The starting design is a 68-residue minibinder aimed at a sensor histidine kinase from Staphylococcus chromogenes. Every structure and binding outcome here is a prediction, and nothing has been measured.

Target sequence: MAQDLHDTLGHVFASISIKANLAEKLFEKQPSQAVNQIKKIKQISTETLNQVRLIVENVQWVTFESEVQRVNQLLKQAQIEFVYFSNEYIHYISKENQTLLAMILRESINNIIKHSDASCVTVAISECGTLLNLRIQDNGMKLKEIPTLESIKKRVQQLEGELGVHSNKEGLLLDMTFQKECIK

Starting binder: MKRKLKKVMEVKVRGTKVSVPYYPEPPYIAIGKYKHKGKTYRFNNEGKSVEQLKRVVKRVIKSILDMN

Modelled complex:
């Protein structure tokens, strides 16, 4: 929470300061260019407010599928194809645990957007016997290790789940398995 | 507000033909179910065009067939 806000706000305020200073320098000699810098500040502010809303909503109760809808819009903006399917069991999980699953999804998707050249992301919920499975796969070439994998692992552990990480030429798969009794 | 007329697309995956309802006007959305190994999977997916939507649906069905 606090680290996510700090990372987001630090870069944003630095960019705003640069553009505001440039707008001040341009105001008298190139007023249209000064206005363009102000428009960029306005755009950055709007985008940052949306990012802050996503961070704050991590503390609010959400359903997993409401987070899927938000992910769909985010991936559309990033021009990444999104494939999602689930079975009925997701709807029987408590609101609290659906929120924790949504937080795992949110962080995983943010990592894909930041660190992957993927053109397609697949998210799947399935069940088998006493187990619930969440799979998140992208088709990007893995060029760098994902620096927040430990954070995803910690979130999975909060639900007493297991995280499998599989990487090959076809992309990266995060394969998460939970006991139904623990996640209900 | 109720959306206008749905059409049906047919996709073929590993020799299996699947008929999926979809909206042929933006937003292009396919909503369906598919049963595999006794389990029913639901999907509601969007594409940028009908052609892309068909590719998305094919990927959904293929991914479901790969589930245990």
């Amino acid at each position: 929470m606090a680290q996510d806000l700090h990372d987001t706000l630090g870069h944003v305020f630095a960019s705003i300061s640069i553009k505001a200073n440039l707008a001040e320098k341009l105001f008298e000699k190139q007023p249209s260019q000064a206005v363009n810098q102000i428009k960029k500040i306005k755009q950055i502010s709007t985008e940052t407010l949306n990012q802050v809303r996503l961070i704050v909503e991590n503390v609010q109760w959400v359903t997993f599928e409401s987070e899927v809808q938000r992910v769909n819009q985010l991936l559309k903006q990033a021009q990444i194809e999104f494939v999602y399917f689930s079975n009925e069991y997701i709807h029987y999980i408590s609101k609290e645990n659906q929120t924790l699953l949504a937080m795992i999804l949110r962080e995983s998707i943010n990592n894909i957007i930041k660190h992957s050249d993927a053109s397609c992301v697949t998210v799947a919920i399935s069940e088998c016997g006493t187990l619930l499975n969440l799979r998140i796969q992208d088709n990007g070439m893995k060029l760098k290790e994902i620096p927040t994998l430990e954070s995803i692992k910690k979130r999975v552990q909060q639900l007493e789940g297991e995280l499998g990480v599989h990487s090959n030429k076809e992309g990266l798969l995060l394969d998460m398995t939970f006991q139904k009794e623990c996640i209900k | 507000m109720k959306r206008k007329l749905k059409k049906v697309m047919e996709v073929k995956v590993r020799g299996t033909k699947v008929s999926v309802p979809y909206y042929p006007e933006p937003p292009y959305i396919a909503i369906g179910k598919y049963k595999h190994k006794g389990k029913t999977y639901r999907f509601n997916n969007e594409g940028k065009s009908v052609e892309q939507l068909k590719r998305v649906v094919k990927r959904v069905i293929k991914s479901i067939l790969d589930m245990n």

The binder's fourth strand runs alongside a target strand, forming hydrogen bonds to the backbone of target Y84 and S86. Its first helix lies across target E81, V83 and F85. Each trial is compared with the reference, meaning the best design so far, which begins as the starting binder. All swaps are in the binder.

## Trial 1: I64L

Binder I64, in the helix, rests against target F85. Should we expect I64L to leave binding intact, or change it?

Result: Predicted binding is intact, and the reference stays. L64 also touches F85, probably because leucine offers a similar amount of nonpolar surface.

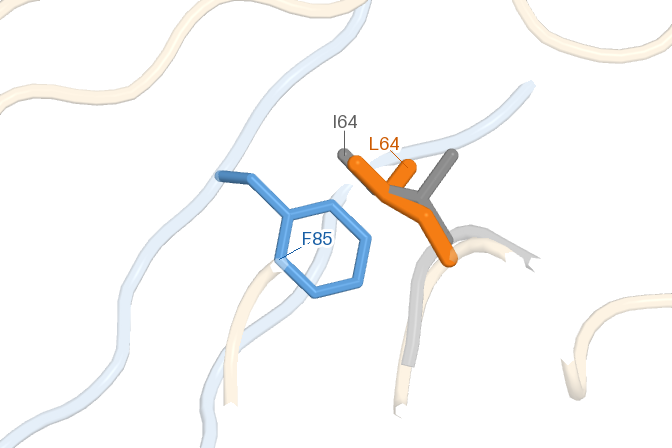
I64L beside target F85, with the old side chain gray, the new one orange and target residues blue. Throughout, dashed lines are the polar contacts of just the one model drawn; the description keeps to bonds found in a majority of the models.

## Trial 2: V60Y

Binder V60, also in the helix, contacts target V83 and F85. Is the V60Y version a better binder than the reference?

Result: No, it is predicted to be far poorer and is dropped. No reliable bound arrangement emerges. A tyrosine ring may be too bulky for the space valine fills.

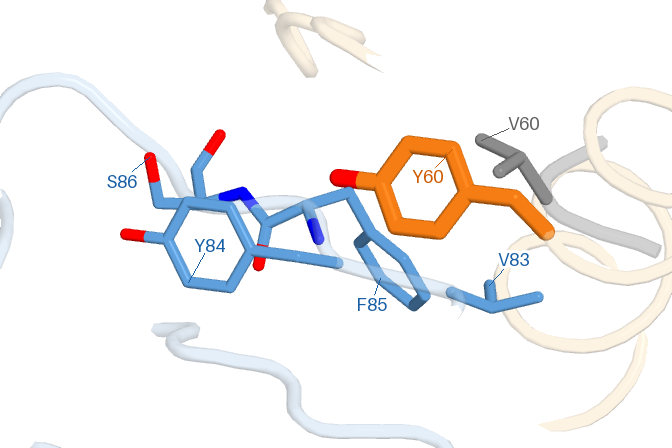
V60Y laid onto the earlier design's pose, with target V83, Y84, F85 and S86.

## Trial 3: Y41A

Binder Y41, on the strand, lies against target F85, N87 and S126. Should we prioritize Y41A when choosing binders to make?

Result: No, predicted binding falls sharply. The binder's placement becomes uncertain, plausibly because alanine cannot cover the surface that the ring does.

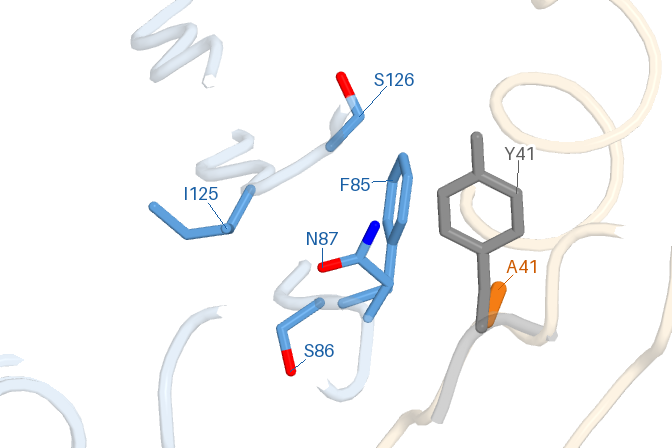
Y41A laid onto the earlier design's pose, near target F85, N87 and S126.

## Trial 4: F43Q+V56L

Binder F43 touches target F85 from the strand, and binder V56 touches target E81 from the helix. Will F43Q+V56L preserve binding or alter it?

Result: Predicted binding changes greatly for the worse, with no dependable docking. Losing an aromatic partner for F85 is a possible cause, but the two swaps cannot be judged separately.

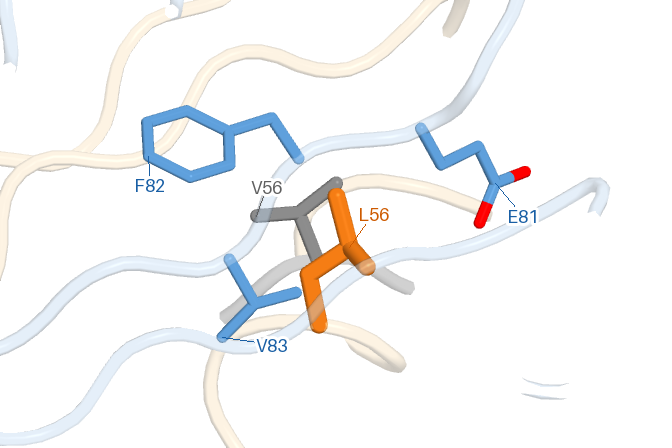
V56L with target E81, F82 and V83.

## Trial 5: R42K+Q52H

Binder R42 has a backbone hydrogen bond with target S86 and a salt bridge with E88. Binder Q52 hydrogen-bonds to target E81. Does R42K+Q52H make a better binder than the reference?

Result: No, the prediction is for a poorer binder, without a clear position on the target. Either swap could disturb the polar contacts, so neither takes the blame alone.

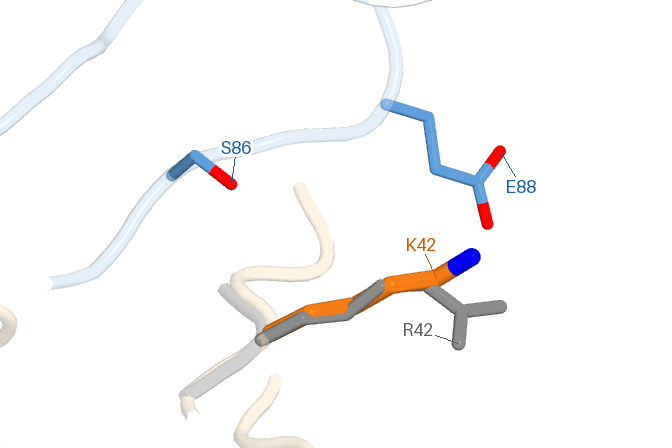
R42K with target S86 and E88.

## Trial 6: S63E

Binder S63 sits in the helix against target F85. Does S63E deserve priority?

Result: Yes, predicted binding rises, and this becomes the reference. E63 still touches F85, while binder V60 loses contact with target V83. Glutamate generally suits a helix better than serine, which may help, but the contacts do not explain the gain.

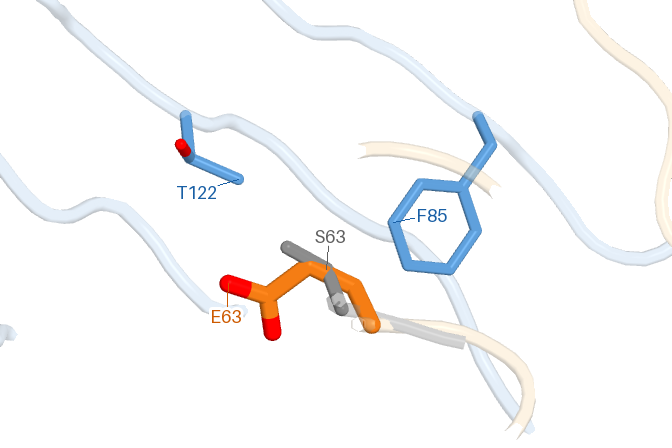
S63E with target F85 and T122.

## Trial 7: R42E

Binder R42 still pairs its backbone with target S86 and its charge with E88. Should we expect R42E to leave binding as it is, or change it?

Result: Predicted binding changes for the better, and R42E joins S63E in the reference. E42 keeps the backbone bond, rests against E88 and hydrogen-bonds to target H91. Binder T40 also gains a backbone bond with E88. These additions appear to outweigh the lost salt bridge and the like charges of target E65 and E88 nearby.

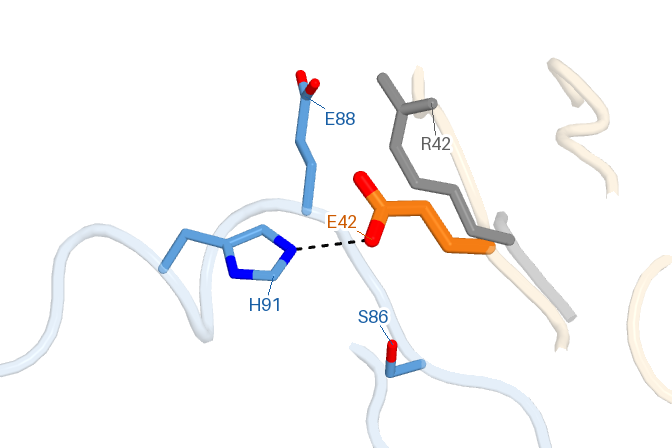
R42E with target S86, E88 and H91.

## Trial 8: V56K+R59Q

In the reference helix, V56 touches target E81 and V83, and R59 touches V83. Does the V56K+R59Q version outdo the reference?

Result: Yes, it is predicted to bind better, and both swaps are carried forward. The old contacts remain, while K56 adds a hydrogen bond to the backbone of target F82 and Q59 adds one to target T122. Both side chains seem able to lie along the surface and bond through their tips, though their separate contributions are unknown.

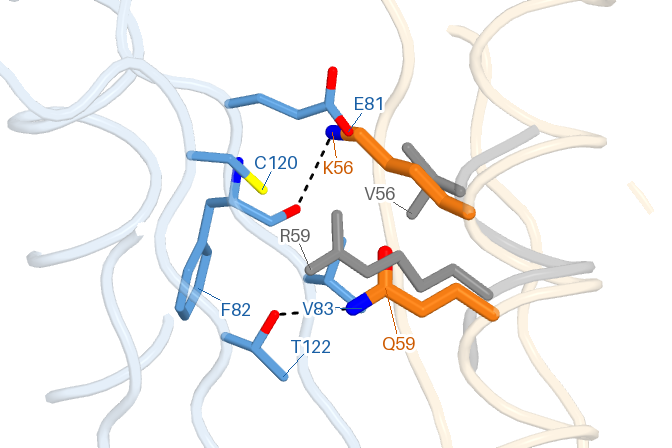
V56K+R59Q with target E81, F82, V83 and T122.

## Trial 9: E46K+K56R

Binder E46 hydrogen-bonds to target N72 and forms a salt bridge with K76. Binder K56 contacts target E81, V83 and the F82 backbone. Should E46K+K56R go high on the list to make?

Result: No, expected binding drops steeply, and the complex has no trustworthy geometry. A lysine at 46 would probably repel target K76, although K56R may contribute too.

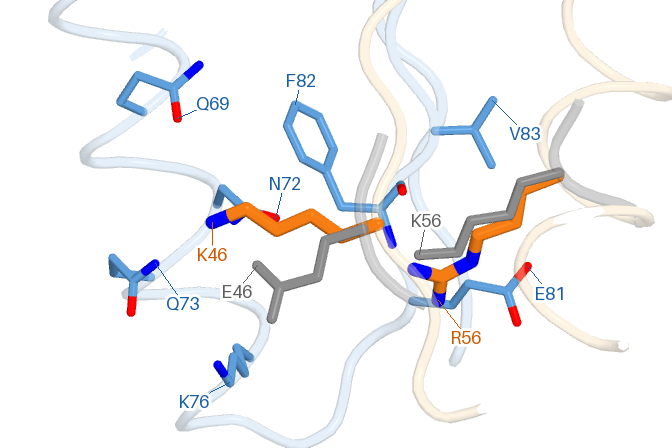
E46K+K56R laid onto the earlier design's pose, near target N72, K76, E81, F82 and V83.

## Trial 10: K39I+R55K

Binder K39, on the strand, touches target E127 and hydrogen-bonds to its backbone. Binder R55, in the helix, forms a salt bridge with target E81. Does K39I+R55K leave binding intact or shift it?

Result: Predicted binding is much worse, and the binder finds no convincing placement. Isoleucine's side chain cannot form hydrogen bonds, whereas K55 keeps its charge. That makes K39I the likelier cause, but it is not tested alone.

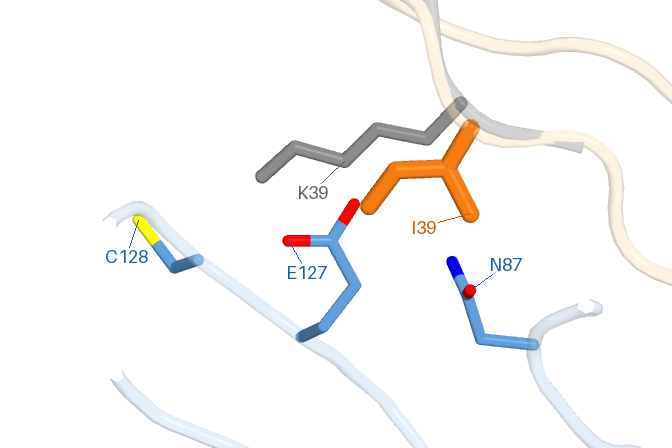
K39I laid onto the earlier design's pose, with target N87, E127 and C128.

## Trial 11: V57I

Binder V57 is in the helix and has no consistent contact with the target. Is the V57I version better than the reference?

Result: No, they are predicted to be on par, so V57 stays. I57 makes no lasting contact either, which is probably why the extra carbon matters little.

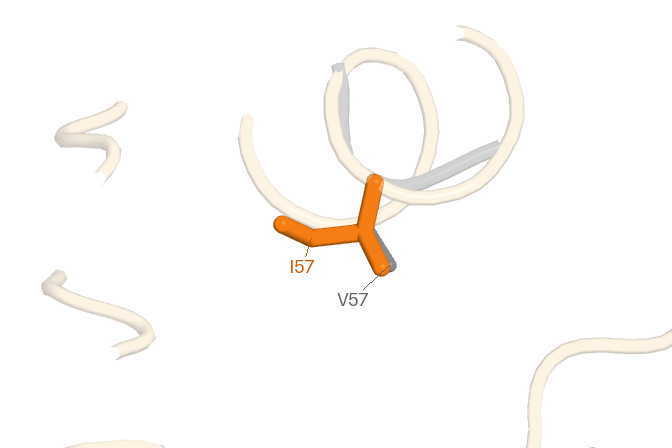
V57I, with no target residue near enough to draw.

## Trial 12: E42G

Binder E42 has a backbone bond with target S86, touches E88 and hydrogen-bonds to H91, close to the negative charges of E65 and E88. Should we prioritize E42G?

Result: No, modelled binding falls a long way. G42 keeps only the S86 backbone bond. Any relief from repulsion seems small beside the lost side-chain contacts, and glycine's flexibility may also loosen the strand.

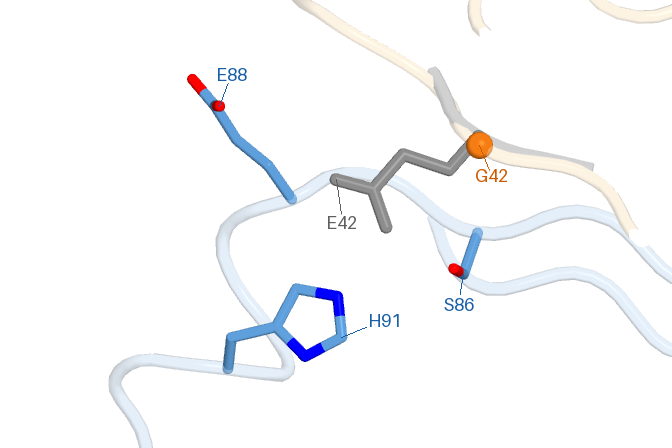
E42G with target S86, E88 and H91.

## Trial 13: I64E

Binder I64 still rests against target F85. Should we expect binding to hold steady with I64E, or change?

Result: Predicted binding worsens greatly, leaving the docking unresolved. Since leucine is tolerated here, the position probably needs a nonpolar side chain, and burying a charge would be costly.

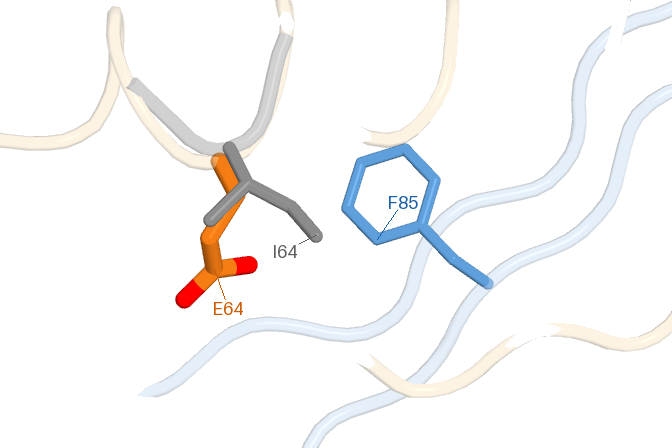
I64E laid onto the earlier design's pose, beside target F85.

## Trial 14: Y41Q

Binder Y41 spans target F85, N87 and S126. Does Y41Q give a better binder than the reference?

Result: No, it is predicted to be much poorer. Q41 touches N87 but loses F85 and S126. Together with Y41A, this suggests that the site needs the ring's broad surface.

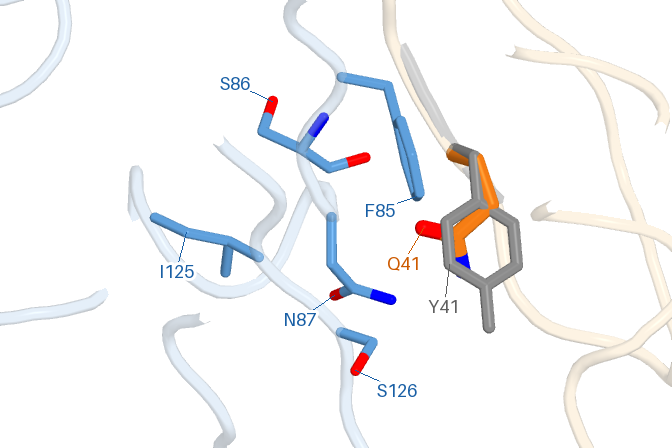
Y41Q with target F85, N87 and S126.

## Trial 15: R55I

Binder R55 forms a salt bridge with target E81. Is R55I worth prioritizing?

Result: There is no particular reason to, as predicted binding is about the same, and the reference stays. I55 makes no regular target contact, but binder K48 and K56 now form salt bridges with E81 and may compensate. This adds to the suspicion of K39I in trial 10.

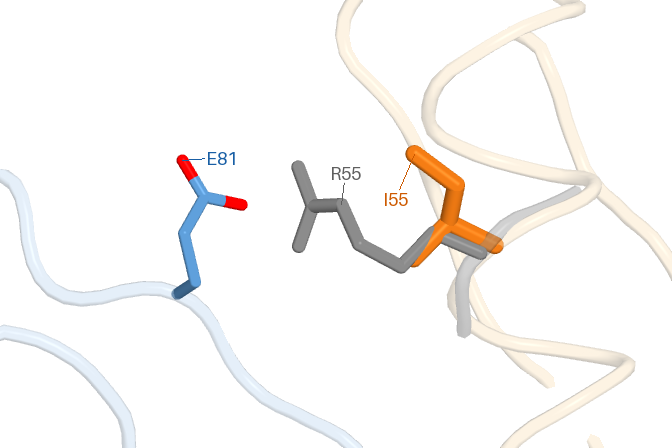
R55I beside target E81.

## The final design

The best design carries R42E+V56K+R59Q+S63E. It is predicted to bind far better than the start, with a confidently modelled interface. In this complex, binder E63 also forms a salt bridge with target R135.

Final binder: MKRKLKKVMEVKVRGTKVSVPYYPEPPYIAIGKYKHKGKTYEFNNEGKSVEQLKRKVKQVIKEILDMN

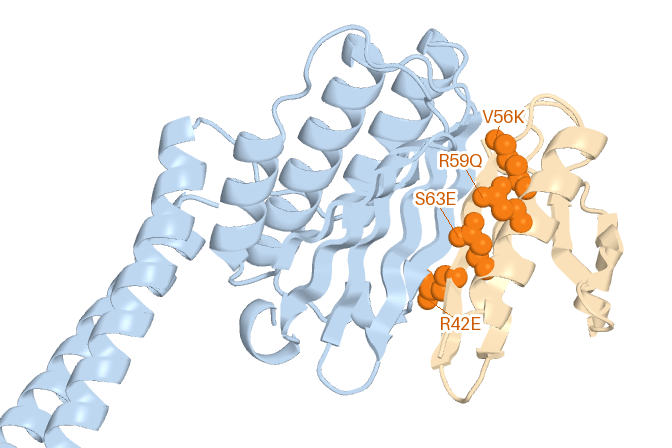
The whole final complex, with the target pale blue, the binder pale orange and the side chains that differ from the start as orange spheres.

## What this target wants

The predictions favor a binder strand that pairs with the target backbone at S86 and E88, and a largely nonpolar cover over target F85. Binder Y41, F43, V60 and I64 supply that cover. The preferred choices are tyrosine at 41, compact valine at 60, and isoleucine or leucine at 64. The case for F43 rests on a paired swap.

Around this core, the predictions favor polar side chains on the binder: glutamate at 42 reaching target H91, glutamate at 63 near R135, and K56 with Q59 bonding to the F82 backbone and T122. Binder K39, facing target E127, and binder E46, facing N72 and K76, look worth keeping, though that evidence also comes from pairs. Binder positions 55 and 57 both tolerate isoleucine.

The swaps to avoid, as predicted, are alanine or glutamine at 41, glycine at 42, a bulky ring at 60 and a negative charge at 64.